# A minibinder on the aromatic and acidic face of Lectin-D2

The starting design is a 70-residue minibinder that rests two helices and an N-terminal loop against Lectin-D2 from pokeweed (Phytolacca americana).

Target: APECGERASGKRCPNGKCCSQWGYCGTTDNYCGQGCQSQCDYWRCGRDFGGRLCEEDMCCSKYGWCGYSDDHCEDGCQSQCD

Starting design: PVTFKNLSKKQRRLVWKEMLRILQKKQKKKKKPAKKGAAGPALDQRVYRELLKMPAEELERLLKKAAKAA

The predicted pose of the binder on its target:
């Protein structure tokens, strides 16, 4: 049975995960890309995305992307940089 | 058992960095390397997926390798 989206009465995925066009929760492009119904900005963050904080304590890069690399956590990191 | 989500943030950064190095090496062997900011979201999302599905024994080996390289 669908976990989210129109087929699940508008239910949102836990932990900020993307709701795919089929009503299932995940974080890959199949969930967050074309057809995504909700929380499609799971990997985005920072000032260009309403100050969104990354899930799982990931760092927000200067380009507004979530991750754990040095490019995310060092020079220009917007949030959760430690 | 060891899983990516049970690792400390410091450990997650270590294994992420090492997995990123591994995947970047694989990209360099191809004729169409990603450039100019393209190394961001697609490659990092691949890293995340690989680490989440990684068996505990393999993840432990990766963590040891990453800690040694640090």
């Amino acid at each position: 049975a669908p976990e989210c989206g129109e087929r699940a009465s508008g239910k949102r995925c836990p932990n900020g995960k993307c709701c795919s066009q089929w009503g299932y929760c995940g974080t890959t492009d199949n969930y967050c890309g074309q057809g995504c119904q909700s929380q499609c900005d799971y990997w985005r963050c920072g000032r260009d995305f309403g100050g969104r904080l990354c899930e799982e304590d990931m760092c927000c890069s200067k380009y507004g992307w979530c991750g754990y690399s040095d490019d995310h956590c060092e020079d220009g990191c917007q949030s959760q940089c430690d | 058992p060891v899983t990516f989500k049970n690792l400390s943030k410091k450990q997650r950064r270590l294994v992420w960095k090492e997995m990123l190095r591994i995947l970047q090496k694989k990209q360099k062997k191809k004729k169409k390397p990603a450039k100019k900011g393209a190394a961001g979201p697609a490659l990092d999302q691949r890293v995340y997926r690989e680490l989440l599905k990684m068996p505990a024994e393999e993840l432990e080996r990766l963590l040891k390798k990453a800690a040694k390289a640090a």

The binder's first helix lies across the target's Y68, with lysines and arginines reaching toward the target's D57, D70 and E74. Its second helix meets the target's W43, E56, W65 and H72. Every structure and binding outcome here comes from a prediction model, and none from an experiment. Each variant is made from, and compared with, the best design so far, called the template.

## Around the target's Y68 and the binder's loops

The binder's R12 packs against the target's Y68 and hydrogen-bonds to both Y68 and the backbone of E56. What is R12K likely to do to binding?

Likely enhance it, and this variant becomes the template. K12 keeps the packing on Y68 without either hydrogen bond. Lysine is still long and positive, which may suit this acidic surface, but the contacts do not explain its advantage over arginine.

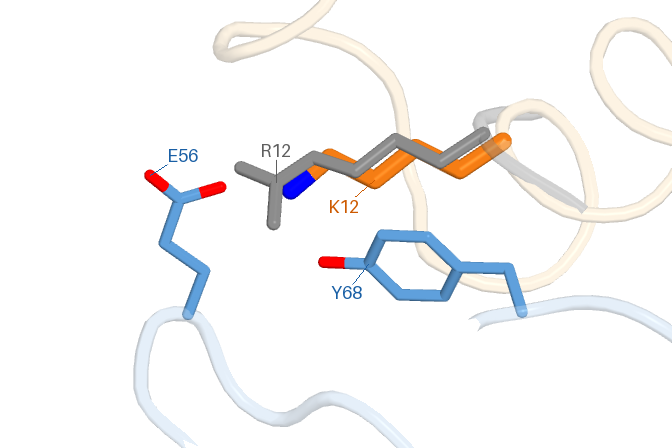
R12K beside the target's E56 and Y68, with the old side chain gray, the new one orange and target residues blue. In every panel, a dashed line is a polar contact in that particular model; the discussion ignores those that don't recur across predictions.

The binder's W16 lies on the target's Y68 and S69. Would one expect W16F to bind less well than the template?

Yes, weaker binding is predicted. F16 touches the same residues and the binder's Y48 gains contact with Y68. However, the binder's K9 loses its salt bridge to the target's D57 and its packing on Y68, while Y48 loses its hydrogen bond to the target's E56. The smaller ring may let the helices settle differently.

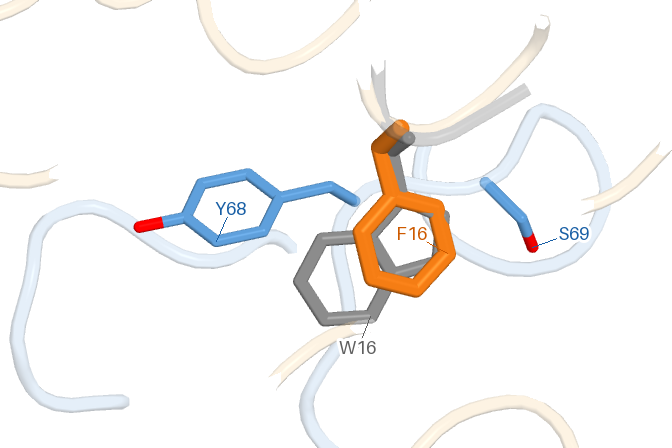
W16F with the target's Y68 and S69.

K36, in a binder loop, has no lasting contact with the target. Which way does K36G shift predicted affinity?

Neither way, and the template stays. G36 makes no steady contact either, so there seems little to gain or lose in this pose.

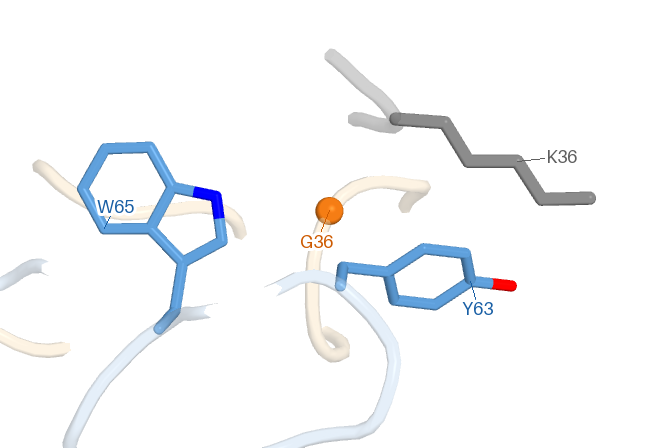
K36G near the target's Y63 and W65.

The binder's K12 rests on the target's Y68. What might K12V do to binding?

Likely diminish it greatly. V12 still touches Y68, but the binder's F4 comes off that ring and its Y48 leaves the target's E56. A short, branched, uncharged side chain probably cannot supply lysine's reach or attraction to nearby acids.

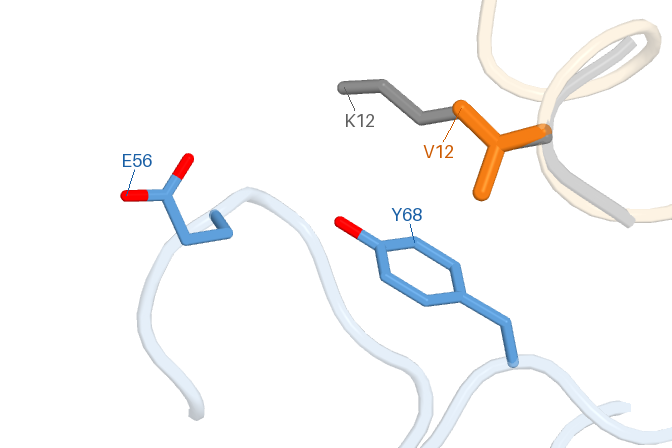
K12V with the target's E56 and Y68.

F4, in the binder's N-terminal loop, also packs on the target's Y68. Should F4Y be expected to bind less well than the template?

Yes, far weaker binding is expected. The model finds no reliable placement for this variant. The added hydroxyl may be hard to accommodate, though there are no dependable contacts to confirm that.

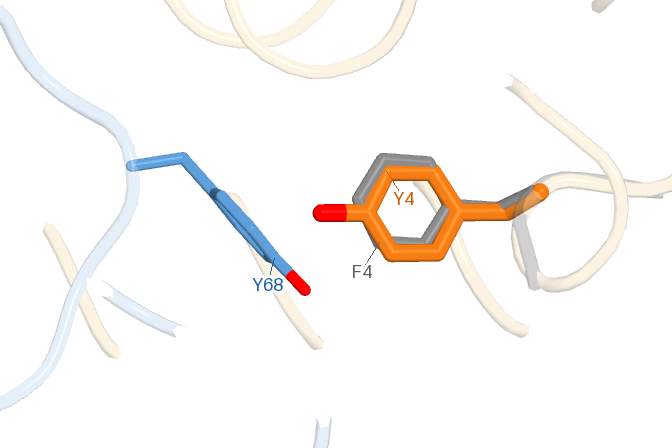
F4Y and the target's Y68, with the variant laid onto the earlier design's pose.

The binder's K5 forms a salt bridge with the target's E56, and its R13 bridges to D70 and E74 while packing on Y68 and C73. Its A38 has no steady partner. Where do K5R, R13Y and A38L together take predicted affinity?

Sharply downward, leaving the binding pose uncertain. Removing the charge that pairs with D70 and E74 is a plausible cause, but no one swap can be singled out.

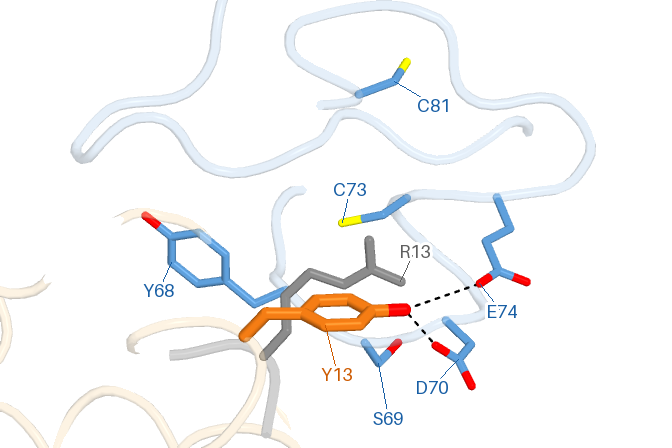
R13Y among the target's Y68, S69, D70, C73, E74 and C81.

The binder's F4 and K5 hold the target's Y68 and E56 respectively, while its A39 has no steady contact. What are F4A, K5I and A39V likely to do together?

Likely weaken binding a great deal. Again no trustworthy pose emerges. Losing both a ring and a charge may unmoor the N-terminal loop, though the three effects cannot be separated.

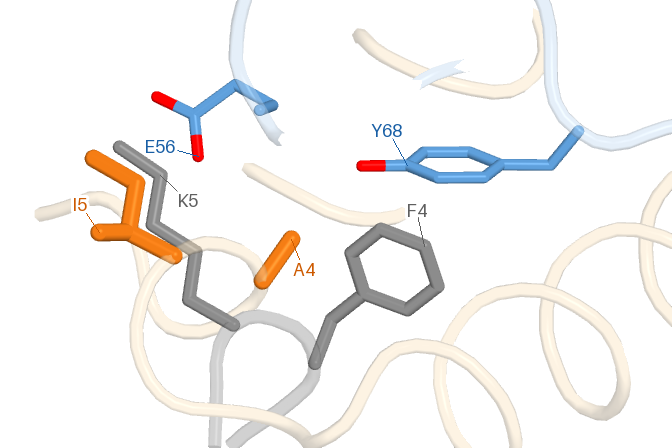
K5I and F4A with the target's E56 and Y68.

Back at the binder's K12, which packs on the target's Y68, is K12N predicted to bind less well than the template?

Yes, much weaker binding is predicted, and the model cannot place the variant with confidence. Polar asparagine and nonpolar valine are both short and neutral, suggesting that this position needs length, positive charge or both.

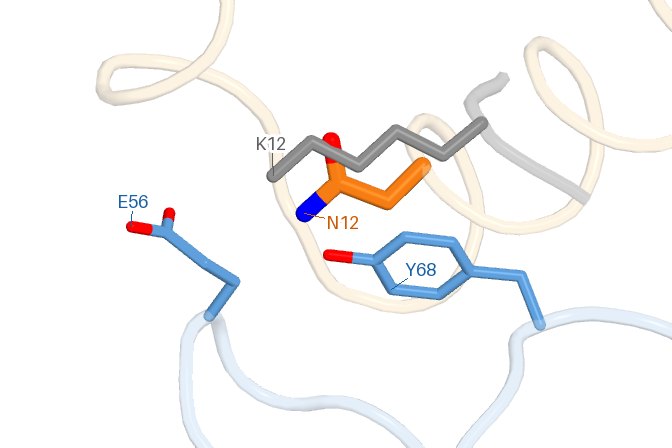
K12N with the target's E56 and Y68.

The binder's K5 pairs with the target's E56. In which direction does K5A alone move predicted affinity?

Downward; affinity likely drops. A5 has no steady contact. The binder's Y48 also leaves E56, hydrogen-bonding to the target's T27 instead, and its D44 comes off the target's H72. The salt bridge may help keep the wider interface aligned.

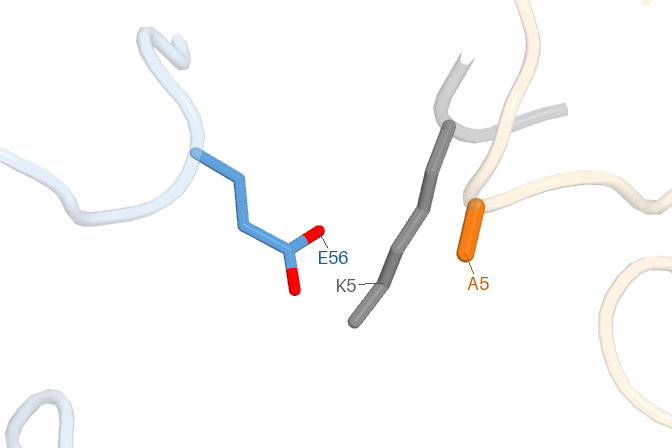
K5A and the target's E56.

## Toward the target's S69, W65 and H72

L20, on the binder's first helix, makes no steady target contact. What is L20E likely to do to binding?

Likely improve it, so this variant is the new template. E20 only grazes the target's S69, but contacts shift elsewhere. The binder's K36 now packs on the target's W65, and its A38 packs on C32 and makes a backbone hydrogen bond to D29. The binder's K9, P41 and D44 lose their packing on Y68, W65 and H72 respectively. The benefit seems indirect, perhaps from a repositioned loop and second helix.

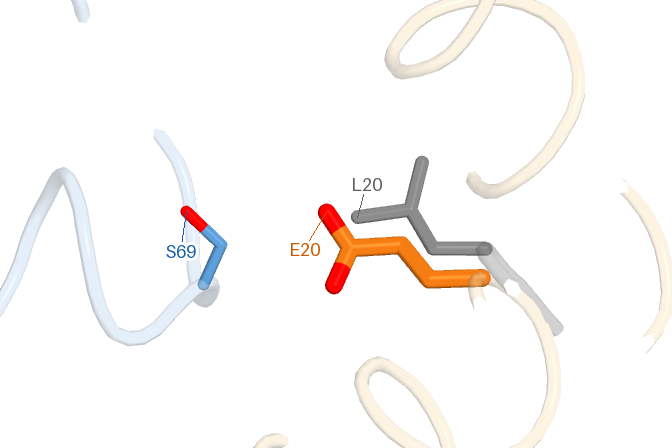
L20E beside the target's S69.

Now the binder's K36 packs on the target's W65, its P41 has no steady partner, and its D44 just brushes the target's H72. Would K36G, P41A and D44H together be expected to bind less well than the template?

No, better binding is expected, and all three swaps carry forward. The backbone of G36 hydrogen-bonds to the target's S61 and D71, A41 packs on W65, and H44 packs on H72. The binder's A38 moves from D29 and C32 to W65, and its A39 leaves T28. Its K9 regains Y68, and its W16 adds G67.

Glycine may let the loop come closer, alanine generally suits a helix, and histidine offers a ring in place of an acid. The credit belongs to the set, since K36G alone made no predicted difference on the earlier template.

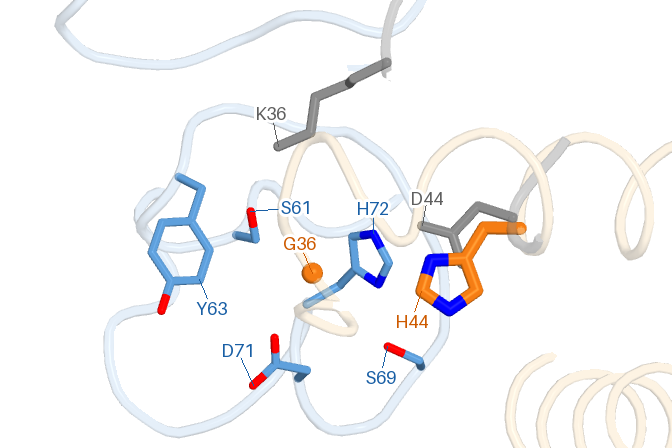
K36G and D44H with the target's S61, Y63, S69, D71 and H72, the old binder laid onto the new pose.

## Along the binder's helices

R49, on the binder's second helix, only skims the target's T28. Which way does R49L push predicted affinity?

Downward; affinity likely falls steeply. L49 packs on T28, but the binder's W16 loses the target's G67 and its G36 loses the hydrogen bond to D71. The new contact may tilt the binder, or the lost charge may matter on this acidic target.

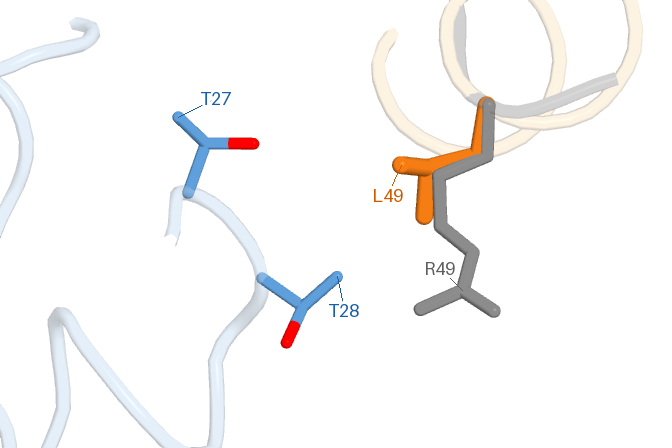
R49L with the target's T27 and T28.

The binder's K17 makes a salt bridge with the target's D70. What might K17P do to binding?

Likely diminish it. P17 has no steady contact, and the binder's Y48 lets go of the target's E56. Proline removes the charge and tends to disrupt helices, and either effect could contribute.

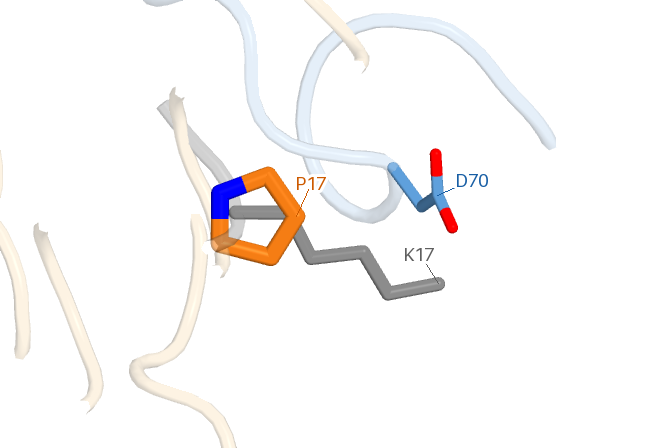
K17P and the target's D70.

The binder's W16 covers the target's G67, Y68 and S69, its K35 lightly touches D71, and its K68, on the third helix, has no steady contact. Is a variant with W16I, K35P and K68A expected to bind less well than the template?

Yes, weaker binding is predicted. I16 keeps Y68 and S69 but not G67, P35 packs on D71, and A68 stays clear of the target. The binder's H44 gains G67 and a hydrogen bond to the backbone of Y68. Its Y48 trades packing on E56 for Y68, and its G36 loses D71. The result echoes W16F and suggests a preference for tryptophan's broad ring, although the other swaps may contribute.

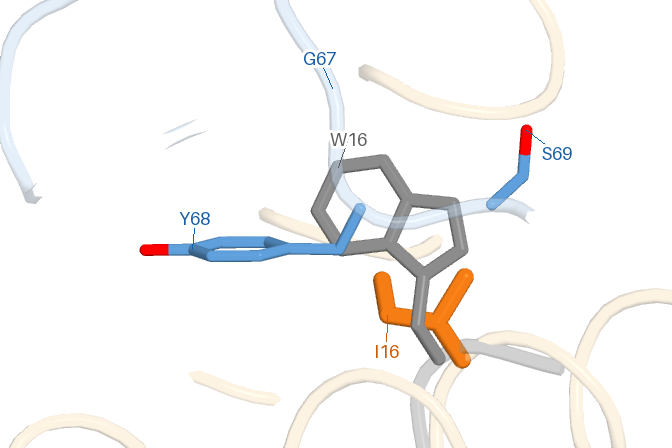
W16I with the target's G67, Y68 and S69.

L52, on the binder's second helix, has no steady target partner. Where does L52E take predicted affinity?

Affinity is likely about unchanged, and the template stays. E52 comes near the like charge of the target's E56, but perhaps has room to turn toward solvent.

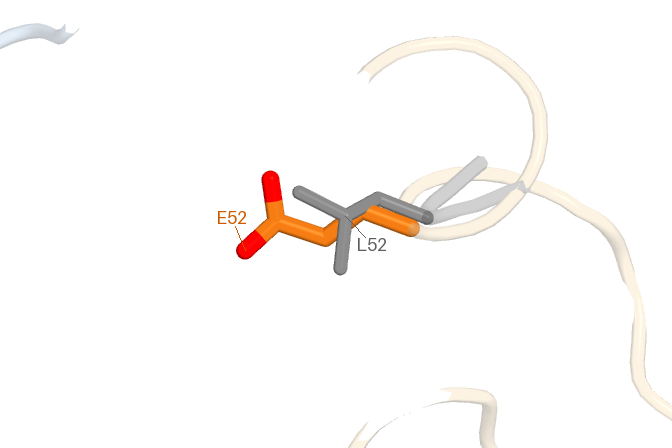
L52E, with no target residue close enough to draw.

Q11, on the binder's first helix, also lacks a steady contact. What is Q11E likely to do to binding?

Likely nothing, so the swap is not kept. E11 stays off the target too, which probably makes its charge easy to tolerate.

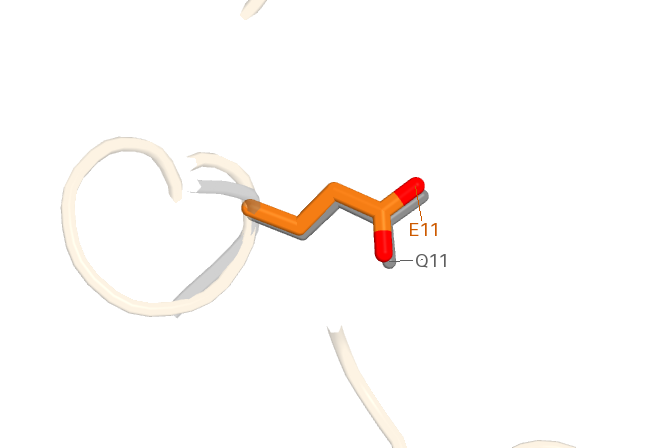
Q11E, with no target residue near enough to show.

## The whole interface

The best design overall carries R12K, L20E, K36G, P41A and D44H. It is predicted to bind far better than the start, with a confidently modelled interface.

Final design: PVTFKNLSKKQKRLVWKEMERILQKKQKKKKKPAKGGAAGAALHQRVYRELLKMPAEELERLLKKAAKAA

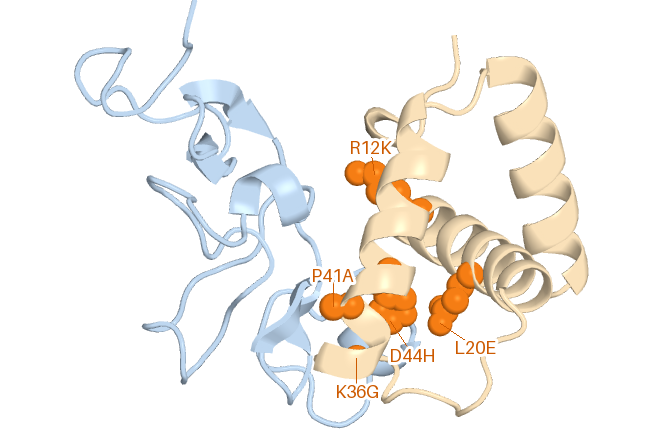
The final complex, with the target pale blue, the binder pale orange and side chains that differ from the start as orange spheres.

What does this target want from a binder?

The predictions favor surrounding the target's Y68 with phenylalanine at binder position 4, tryptophan at 16 and long, positive side chains at 9, 12 and 13, with lysine preferred at 12. The binder's K5, K9, R13 and K17 supply partners for the target's acids E56, D57, D82, D70 and E74.

On the other side, the predictions favor E20, followed by the combination of G36 against the target's S61 and D71, A41 on W65 and H44 on H72. The binder's Q45 and Y48, though never swapped, pack on the target's W43, and Y48 loses some or all of its hold on E56 in several variants predicted to be weaker.

The models argue against tyrosine at binder position 4, short neutral residues at 5 or 12, smaller side chains at 16, proline at 17 and leucine in place of R49. Positions 11 and 52 appear to tolerate glutamate without gaining from it.